# Nanobody substitutions at the β-sheet face of a bacterial acyl-CoA thioesterase

The binder covers a face of a bacterial acyl-CoA thioesterase formed mainly by β-strands, together with the target's N-terminus and its C-terminal helix and tail. The binder is a nanobody (VHH) of 117 residues, numbered sequentially along the chain and not by an antibody scheme.

Target sequence: MKIFTTRVRVRYAETDAAQIVYYNSYFLYFEVGRVEMFRQLALPYDARLPIAETACRYRASARFDDLLEIHSFVAELRSKGFRIGCQVHRVNDDGQLTLLAEGHTAMVTAGDDGRPAPLPPAFRKAFEAAASER

Starting binder sequence: QVQLVESGGGLVQPGGSLRLSCAASRSVSDAIYVGWYRQAPGKERESVASHFVGLGTNYADSVKGRFTISRDNAKNTVYLQMNSLKPEDTAVYYCTTQYSGRRRSSWGQGTQVTVSS

Backbone model:
Amino acid sequence: MKIFTTRVRVRYAETDAAQIVYYNSYFLYFEVGRVEMFRQLALPYDARLPIAETACRYRASARFDDLLEIHSFVAELRSKGFRIGCQVHRVNDDGQLTLLAEGHTAMVTAGDDGRPAPLPPAFRKAFEAAASER
Amino acid sequence: QVQLVESGGGLVQPGGSLRLSCAASRSVSDAIYVGWYRQAPGKERESVASHFVGLGTNYADSVKGRFTISRDNAKNTVYLQMNSLKPEDTAVYYCTTQYSGRRRSSWGQGTQVTVSS
Repeated sequence: MKIFTTRVRVRYAETDAAQIVYYNSYFLYFEVGRVEMFRQLALPYDARLPIAETACRYRASARFDDLLEIHSFVAELRSKGFRIGCQVHRVNDDGQLTLLAEGHTAMVTAGDDGRPAPLPPAFRKAFEAAASER
Repeated sequence: QVQLVESGGGLVQPGGSLRLSCAASRSVSDAIYVGWYRQAPGKERESVASHFVGLGTNYADSVKGRFTISRDNAKNTVYLQMNSLKPEDTAVYYCTTQYSGRRRSSWGQGTQVTVSS
């Protein structure tokens, strides 16, 4: 399966008084990775895709001005939804990666009435190709 | 690179059981994600089971309660226990793993499961 990557610099707004990244900021980093994944797939992010579940496991701390590399992949594909796996790394000075946090976000496809609906064909086709890539 | 080899597929009657194995060339104890997918003829590949180490396991609704993902770290092997098999479970089954810091995931070549009388 394809691994989508992007980088983001930690900003002050994401940190506490000790300049340590707040635990909830990692869900914003998951979003950064997911939005970039959609961009790389030429998919609209404004589709009706409410979040049903998200989970994060914390391994190490990040600080203000750390360079992060975010990895995203299609972990589950359902008729009416999907799950995106995500990992947040710090890019160290030697270019190696340190795992900071890992988790996933489950999204459902909502129809115009807000009820679950089939995933649009463009999303299904793009996610199947990404999930099946060697 | 991590190499994965699936085995344990075959022909089984409806209601039967199979255990698929996925042998990994790298320690499965270091994996952060393990997945099983299947592809039936003329169908698209679908997720069967997804395991995020330390965060939980999800199953497709069509297999929930019948299939169980597990691993044996000593043998570097991931398993899919398939019980109460149905003709609709007929497919090629693939495993995949992911490790932190790697920009490539690994797939096996697949193992055929056929459920018919």

In the starting design, CDR1 lies over target F73, A75 and Q87. CDR2 covers target R57, E76, R83 and H104, while CDR3 reaches target I3, E69 and H89. Framework residues also meet the target's C-terminal end. All structures and outcomes are computed, not measured. Each trial modifies the running best and is compared with it.

## The base of CDR3 and the CDR2 loop

Trial 1 makes T96S at the base of CDR3, where the threonine only grazes target M1. The predicted affinity conferred by T96S roughly equals that of the running best, and the substitution is not kept. The serine has no stable contact and the pose shifts: the framework gains contacts with target A131, S132 and R134, while CDR1 loses some with target F73, A75 and E102. These changes may offset each other.

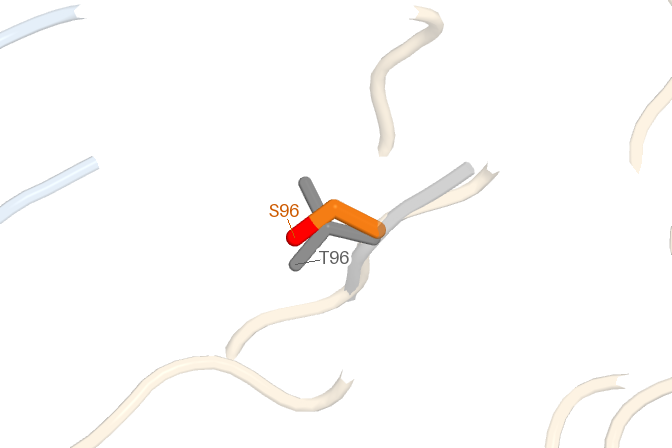
T96S is shown with the earlier binder laid onto the new pose, in the close-up colours of gray for the old side chain, orange for the new and blue for target residues, none of which is near enough to draw here. The close-ups each come from a single predicted structure, whose polar contacts are dashed; the text goes by what most predictions agree on, which may be fewer bonds.

Trial 2 makes L55R in CDR2, where the leucine rests against target R57. With this variant, binding is expected to decrease sharply relative to the running best, so L55 stays. The binder can no longer be placed with confidence. A likely cause is repulsion between the new arginine and target R57, where a neutral side chain could pack freely.

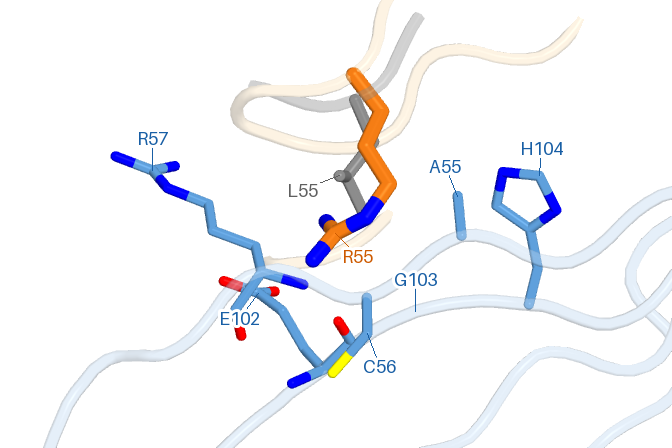
L55R is laid onto the earlier design's pose, beside target A55, C56, R57 and E102.

## CDR3 near target E69 and CDR2 near target R78

Trial 3 makes R103E in CDR3. The arginine lies against target T5 and forms a salt bridge with target E69, but also sits near the like charge of target R7. This charge reversal in the binder is predicted to leave binding about as it is, and is not adopted. The glutamate finds no lasting partner, which suggests that the salt bridge is dispensable, although the variant takes a different pose and so clouds that reading.

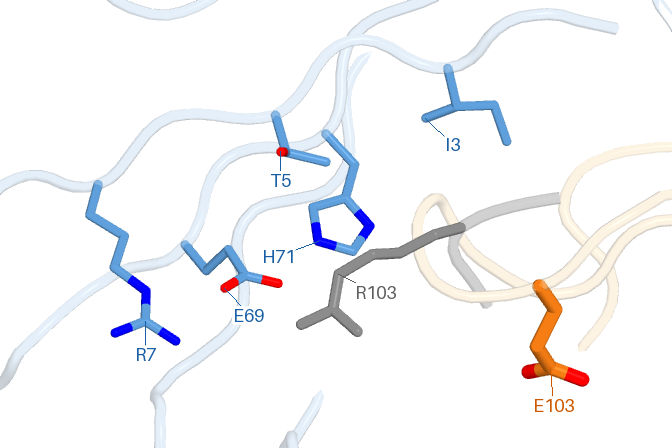
R103E is shown with target I3, T5, R7, E69 and H71.

Trial 4 makes Y59F in CDR2, removing the hydroxyl from a residue whose backbone hydrogen-bonds to target R78. According to the structural model, Y59F increases binding, and it enters the running best. The phenylalanine only brushes target E76, while elsewhere binder Q98 gains a hydrogen bond to target Q87. The hydroxyl appears unnecessary, but the local contacts do not explain the gain.

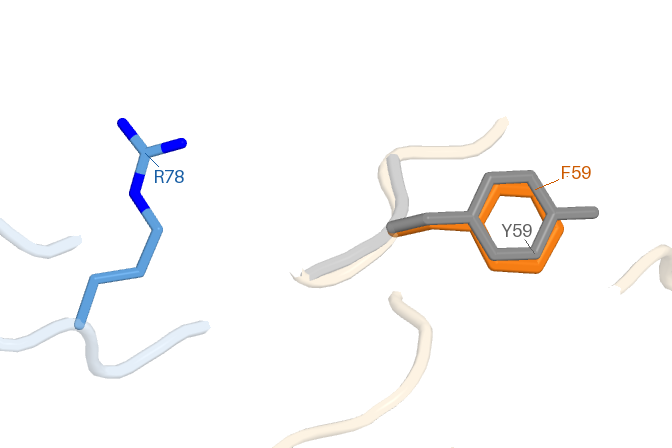
Y59F is shown beside target R78.

## The central strands around target F73 and Q87

Trial 5 makes I32Y+S100G+S105H. Binder I32 lies against target Q87 and E102, binder S100 hydrogen-bonds to target H89 and touches target L99, and binder S105 hydrogen-bonds to the backbone of target M1. Our calculations indicate that the combination strongly disfavors complex formation, and it is dropped. No reliable pose emerges. The larger rings may crowd the interface or the glycine may loosen CDR3, but the effects cannot be separated.

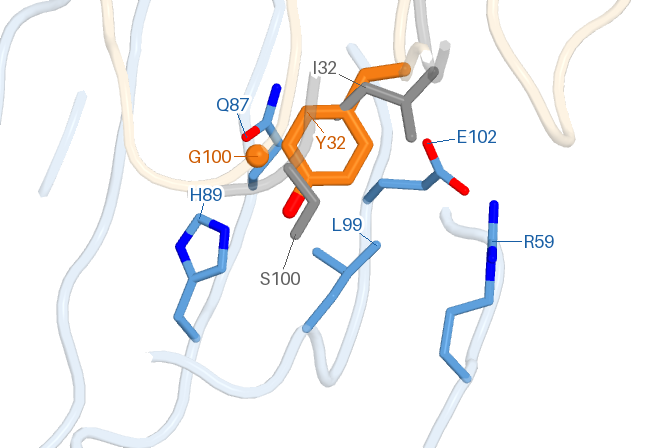
I32Y and S100G are laid onto the earlier design's pose, with target R59, Q87, H89, L99 and E102.

Trial 6 makes F52I in CDR2, where the ring spans target F73, A75, R83, G85 and H104. The modelled affinity conferred by F52I trails that of the running best by a wide margin, so F52 stays. The variant's placement is uncertain. The small target residues A75 and G85 probably leave a shallow hollow that a flat ring fills better than a shorter, β-branched side chain.

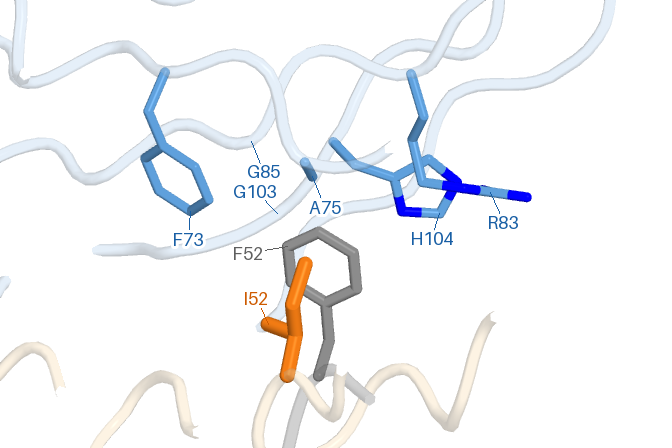
F52I is shown with target F73, A75, R83, G85 and H104.

Trial 7 makes Y33L in CDR1. The tyrosine contacts target M1, F73 and A75 and hydrogen-bonds to the backbone of that alanine. Once Y33L is introduced, binding is expected to fall far below that of the running best, and Y33 is retained. The model yields no dependable complex. Leucine is hydrophobic but has neither ring nor hydroxyl, and either loss could be responsible.

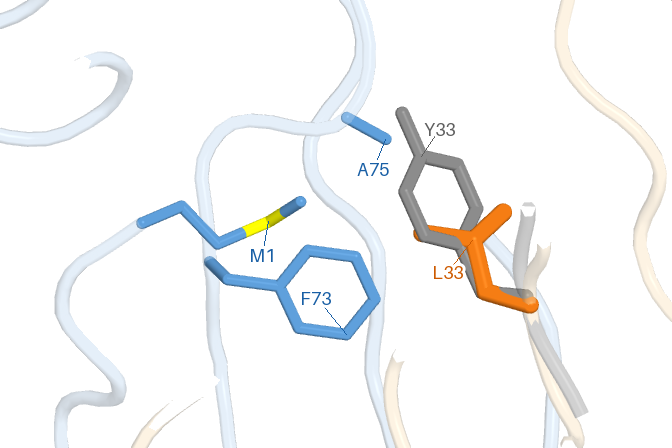
Y33L is shown with target M1, F73 and A75.

## The flanks near target H71 and E76

Trial 8 makes R102A in CDR3, where the arginine has only glancing contact with target I3 and H71. This truncation in the binder leaves predicted binding essentially unchanged and is not carried forward. The alanine hydrogen-bonds to target H71 through its backbone, so the long side chain seems to add little. Binder Q98, R103 and S105 lose contacts with target Q87, T5 and M1, respectively, at no evident net cost.

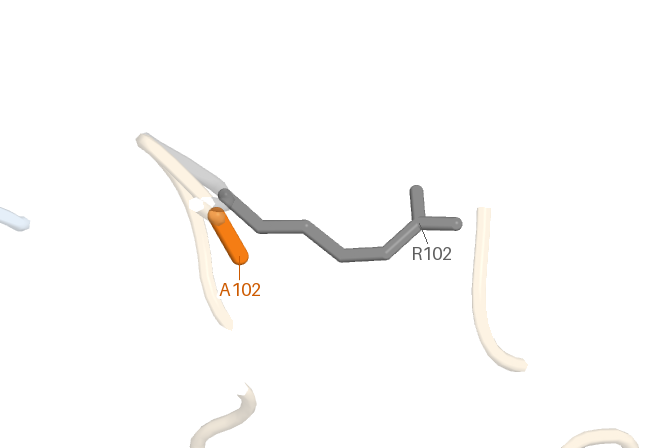
R102A is shown with no target residue near enough to draw.

Trial 9 makes S50M in CDR2, where the serine lightly touches target A75, E76 and R83. According to the structural model, S50M greatly decreases binding, so S50 stays. No trustworthy pose is found. The serine may occupy a narrow gap between the two proteins, leaving too little room for methionine.

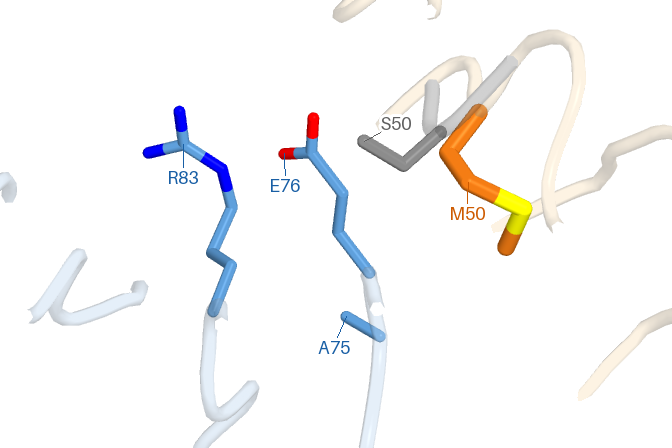
S50M is laid onto the earlier design's pose, with target A75, E76 and R83.

Trial 10 makes R102Q, again replacing the arginine that skims target I3 and H71. Our calculations indicate that R102Q is about neutral toward complex formation, and it is not kept. Like alanine, glutamine bonds to target H71 through its backbone, which suggests that the side chain matters little. Binder S105 now uses its own backbone to bond to target M1, and binder Q98 loses its bond to target Q87.

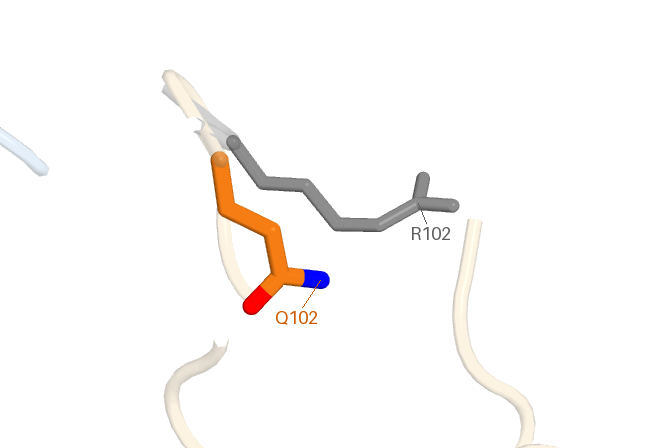
R102Q is shown with no target residue within drawing distance.

## CDR3 over target I3, H71 and Q87

Trial 11 makes Q98K in CDR3. The glutamine rests on target I3 and F73 and hydrogen-bonds to target Q87. The predicted affinity conferred by Q98K exceeds that of the running best, and it is carried forward with Y59F. Lysine preserves those contacts, adds packing against target Q87 and hydrogen-bonds to target H71, while binder R103 parts from target T5. Lysine probably suits this mixed patch because its long aliphatic stem covers the nonpolar residues while its amine reaches the polar ones.

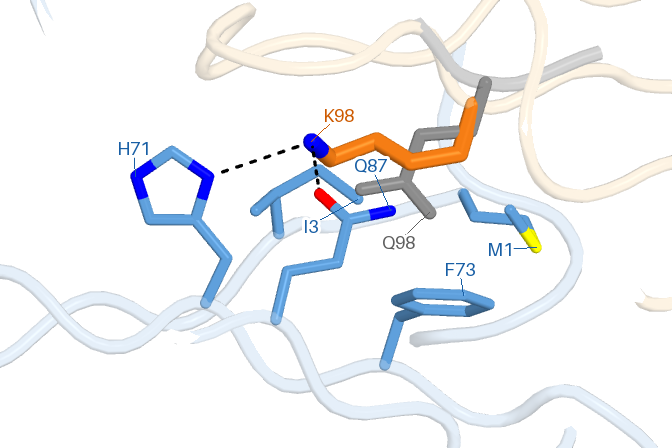
Q98K is shown with target M1, I3, H71, F73 and Q87.

Trial 12 makes R102K, at a residue whose backbone now hydrogen-bonds to target H71 in the running best. With this variant, binding is expected to stay about level, and the running best is unchanged. Lysine makes the same backbone bond, consistent with the tolerance of alanine and glutamine here.

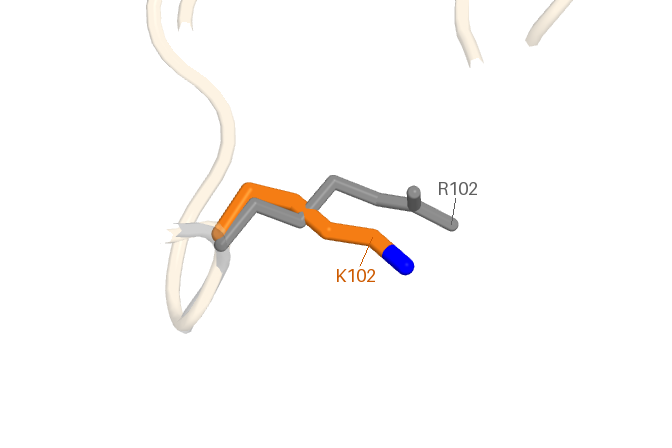
R102K is shown with no target residue close enough to appear.

Trial 13 makes F59Y+K98F+R103A. Binder F59 grazes target R78, binder K98 engages target I3, H71, F73 and Q87, and binder R103 pairs with target E69 near target R7. This triple substitution in the binder is predicted to weaken binding severely and is discarded. Its pose is unresolved. K98F is a plausible cause, since a rigid ring cannot supply lysine's hydrogen bonds, whereas earlier designs accommodate Y59 or the loss of R103. No variant isolates it, however.

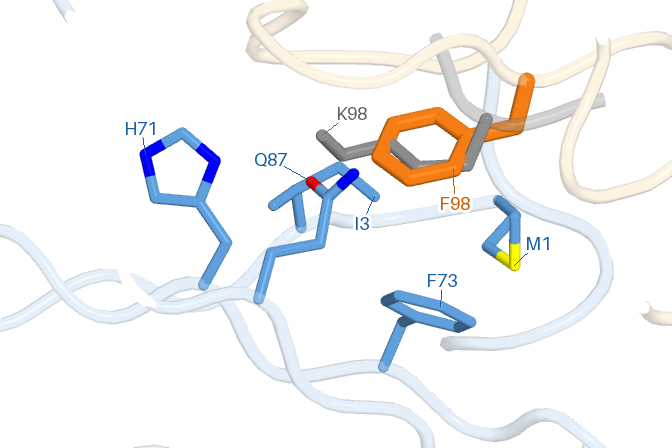
K98F is shown with target M1, I3, H71, F73 and Q87.

## The margins near target M1, R57 and L99

Trial 14 makes T96V, exchanging a hydroxyl for a methyl group on a residue in marginal contact with target M1. According to the structural model, T96V leaves binding largely unaffected, so T96 stays. Valine touches target M1 just as lightly, and binder S47 loses a hydrogen bond to the backbone of target L77. Together with T96S, this suggests little preference among these small side chains.

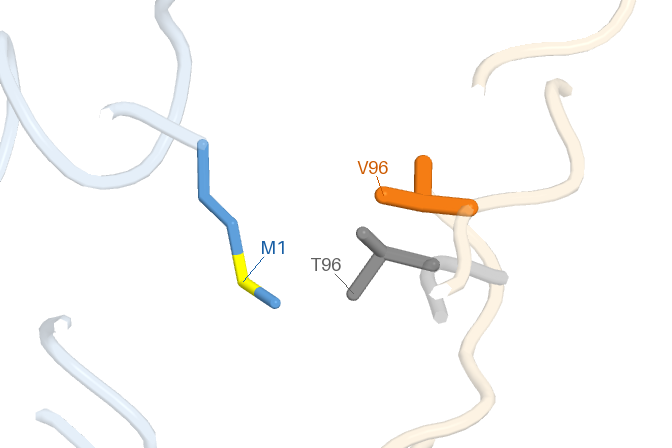
T96V is shown beside target M1.

Trial 15 makes L55M+S100A+R102K. Binder L55 leans on target R57, binder S100 only skirts target Q87, H89 and L99, and the backbone of binder R102 bonds to target H71. Our calculations indicate that the combination favors complex formation, and it becomes the running best.

Binder M55 extends across target A55, C56, R57, E102 and G103. Binder A100 settles against target L99, and binder K102 keeps the backbone bond. The backbones of binder V53 and K98 also gain hydrogen bonds to target R57 and Q87, respectively. Because R102K alone is about neutral, the gain plausibly comes from the reach of the flexible, uncharged methionine, the nonpolar contact of the alanine, or both. Neither is tested alone.

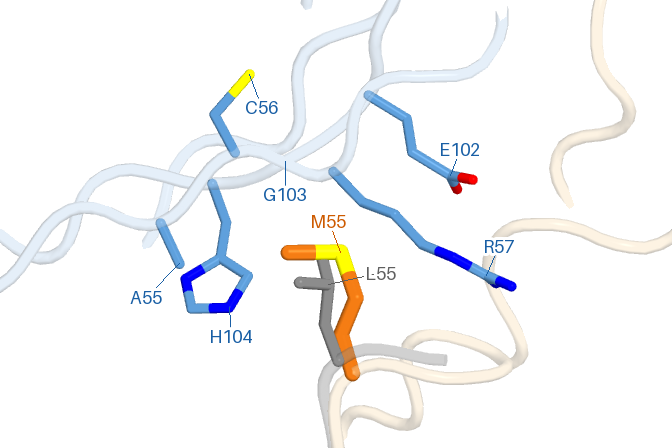
L55M is shown with target A55, C56, R57, E102, G103 and H104.

## The interface as a whole

The best design overall is that of trial 15. It carries L55M+Y59F+Q98K+S100A+R102K and is predicted to bind far better than the starting design, with a confidently modelled interface.

Final binder sequence: QVQLVESGGGLVQPGGSLRLSCAASRSVSDAIYVGWYRQAPGKERESVASHFVGMGTNFADSVKGRFTISRDNAKNTVYLQMNSLKPEDTAVYYCTTKYAGKRRSSWGQGTQVTVSS

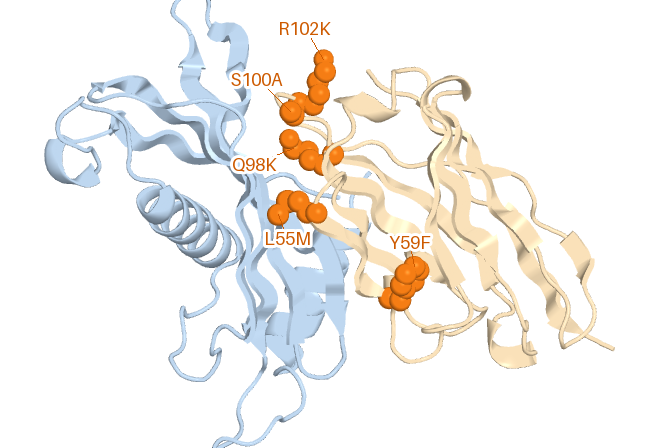
The final complex is shown with the target in pale blue, the binder in pale orange and the side chains that differ from the start as orange spheres.

The predictions favor an aromatic core, with binder Y33 over target F73 and A75 and binder F52 over target A75, G85 and H104. Beside it, they favor lysine over glutamine at binder position 98, where a long chain with a hydrogen-bonding tip can cover target I3 and F73 and reach target H71 and Q87. They also favor an uncharged, hydrophobic side chain at binder position 55 against target R57, with methionine doing best when accompanied by alanine at binder position 100. Phenylalanine is preferred to tyrosine at binder position 59, for reasons the contacts leave open.

In the model, binder position 96 accepts serine or valine, position 102 accepts varied side chains while bonding through its backbone, and position 103 tolerates charge reversal, albeit in a different pose. The predictions argue against aliphatic replacements for binder Y33 or F52, a long side chain in place of binder S50, and a positive charge facing target R57. They also disfavor I32Y+S100G+S105H and F59Y+K98F+R103A as combinations, without establishing which members are responsible.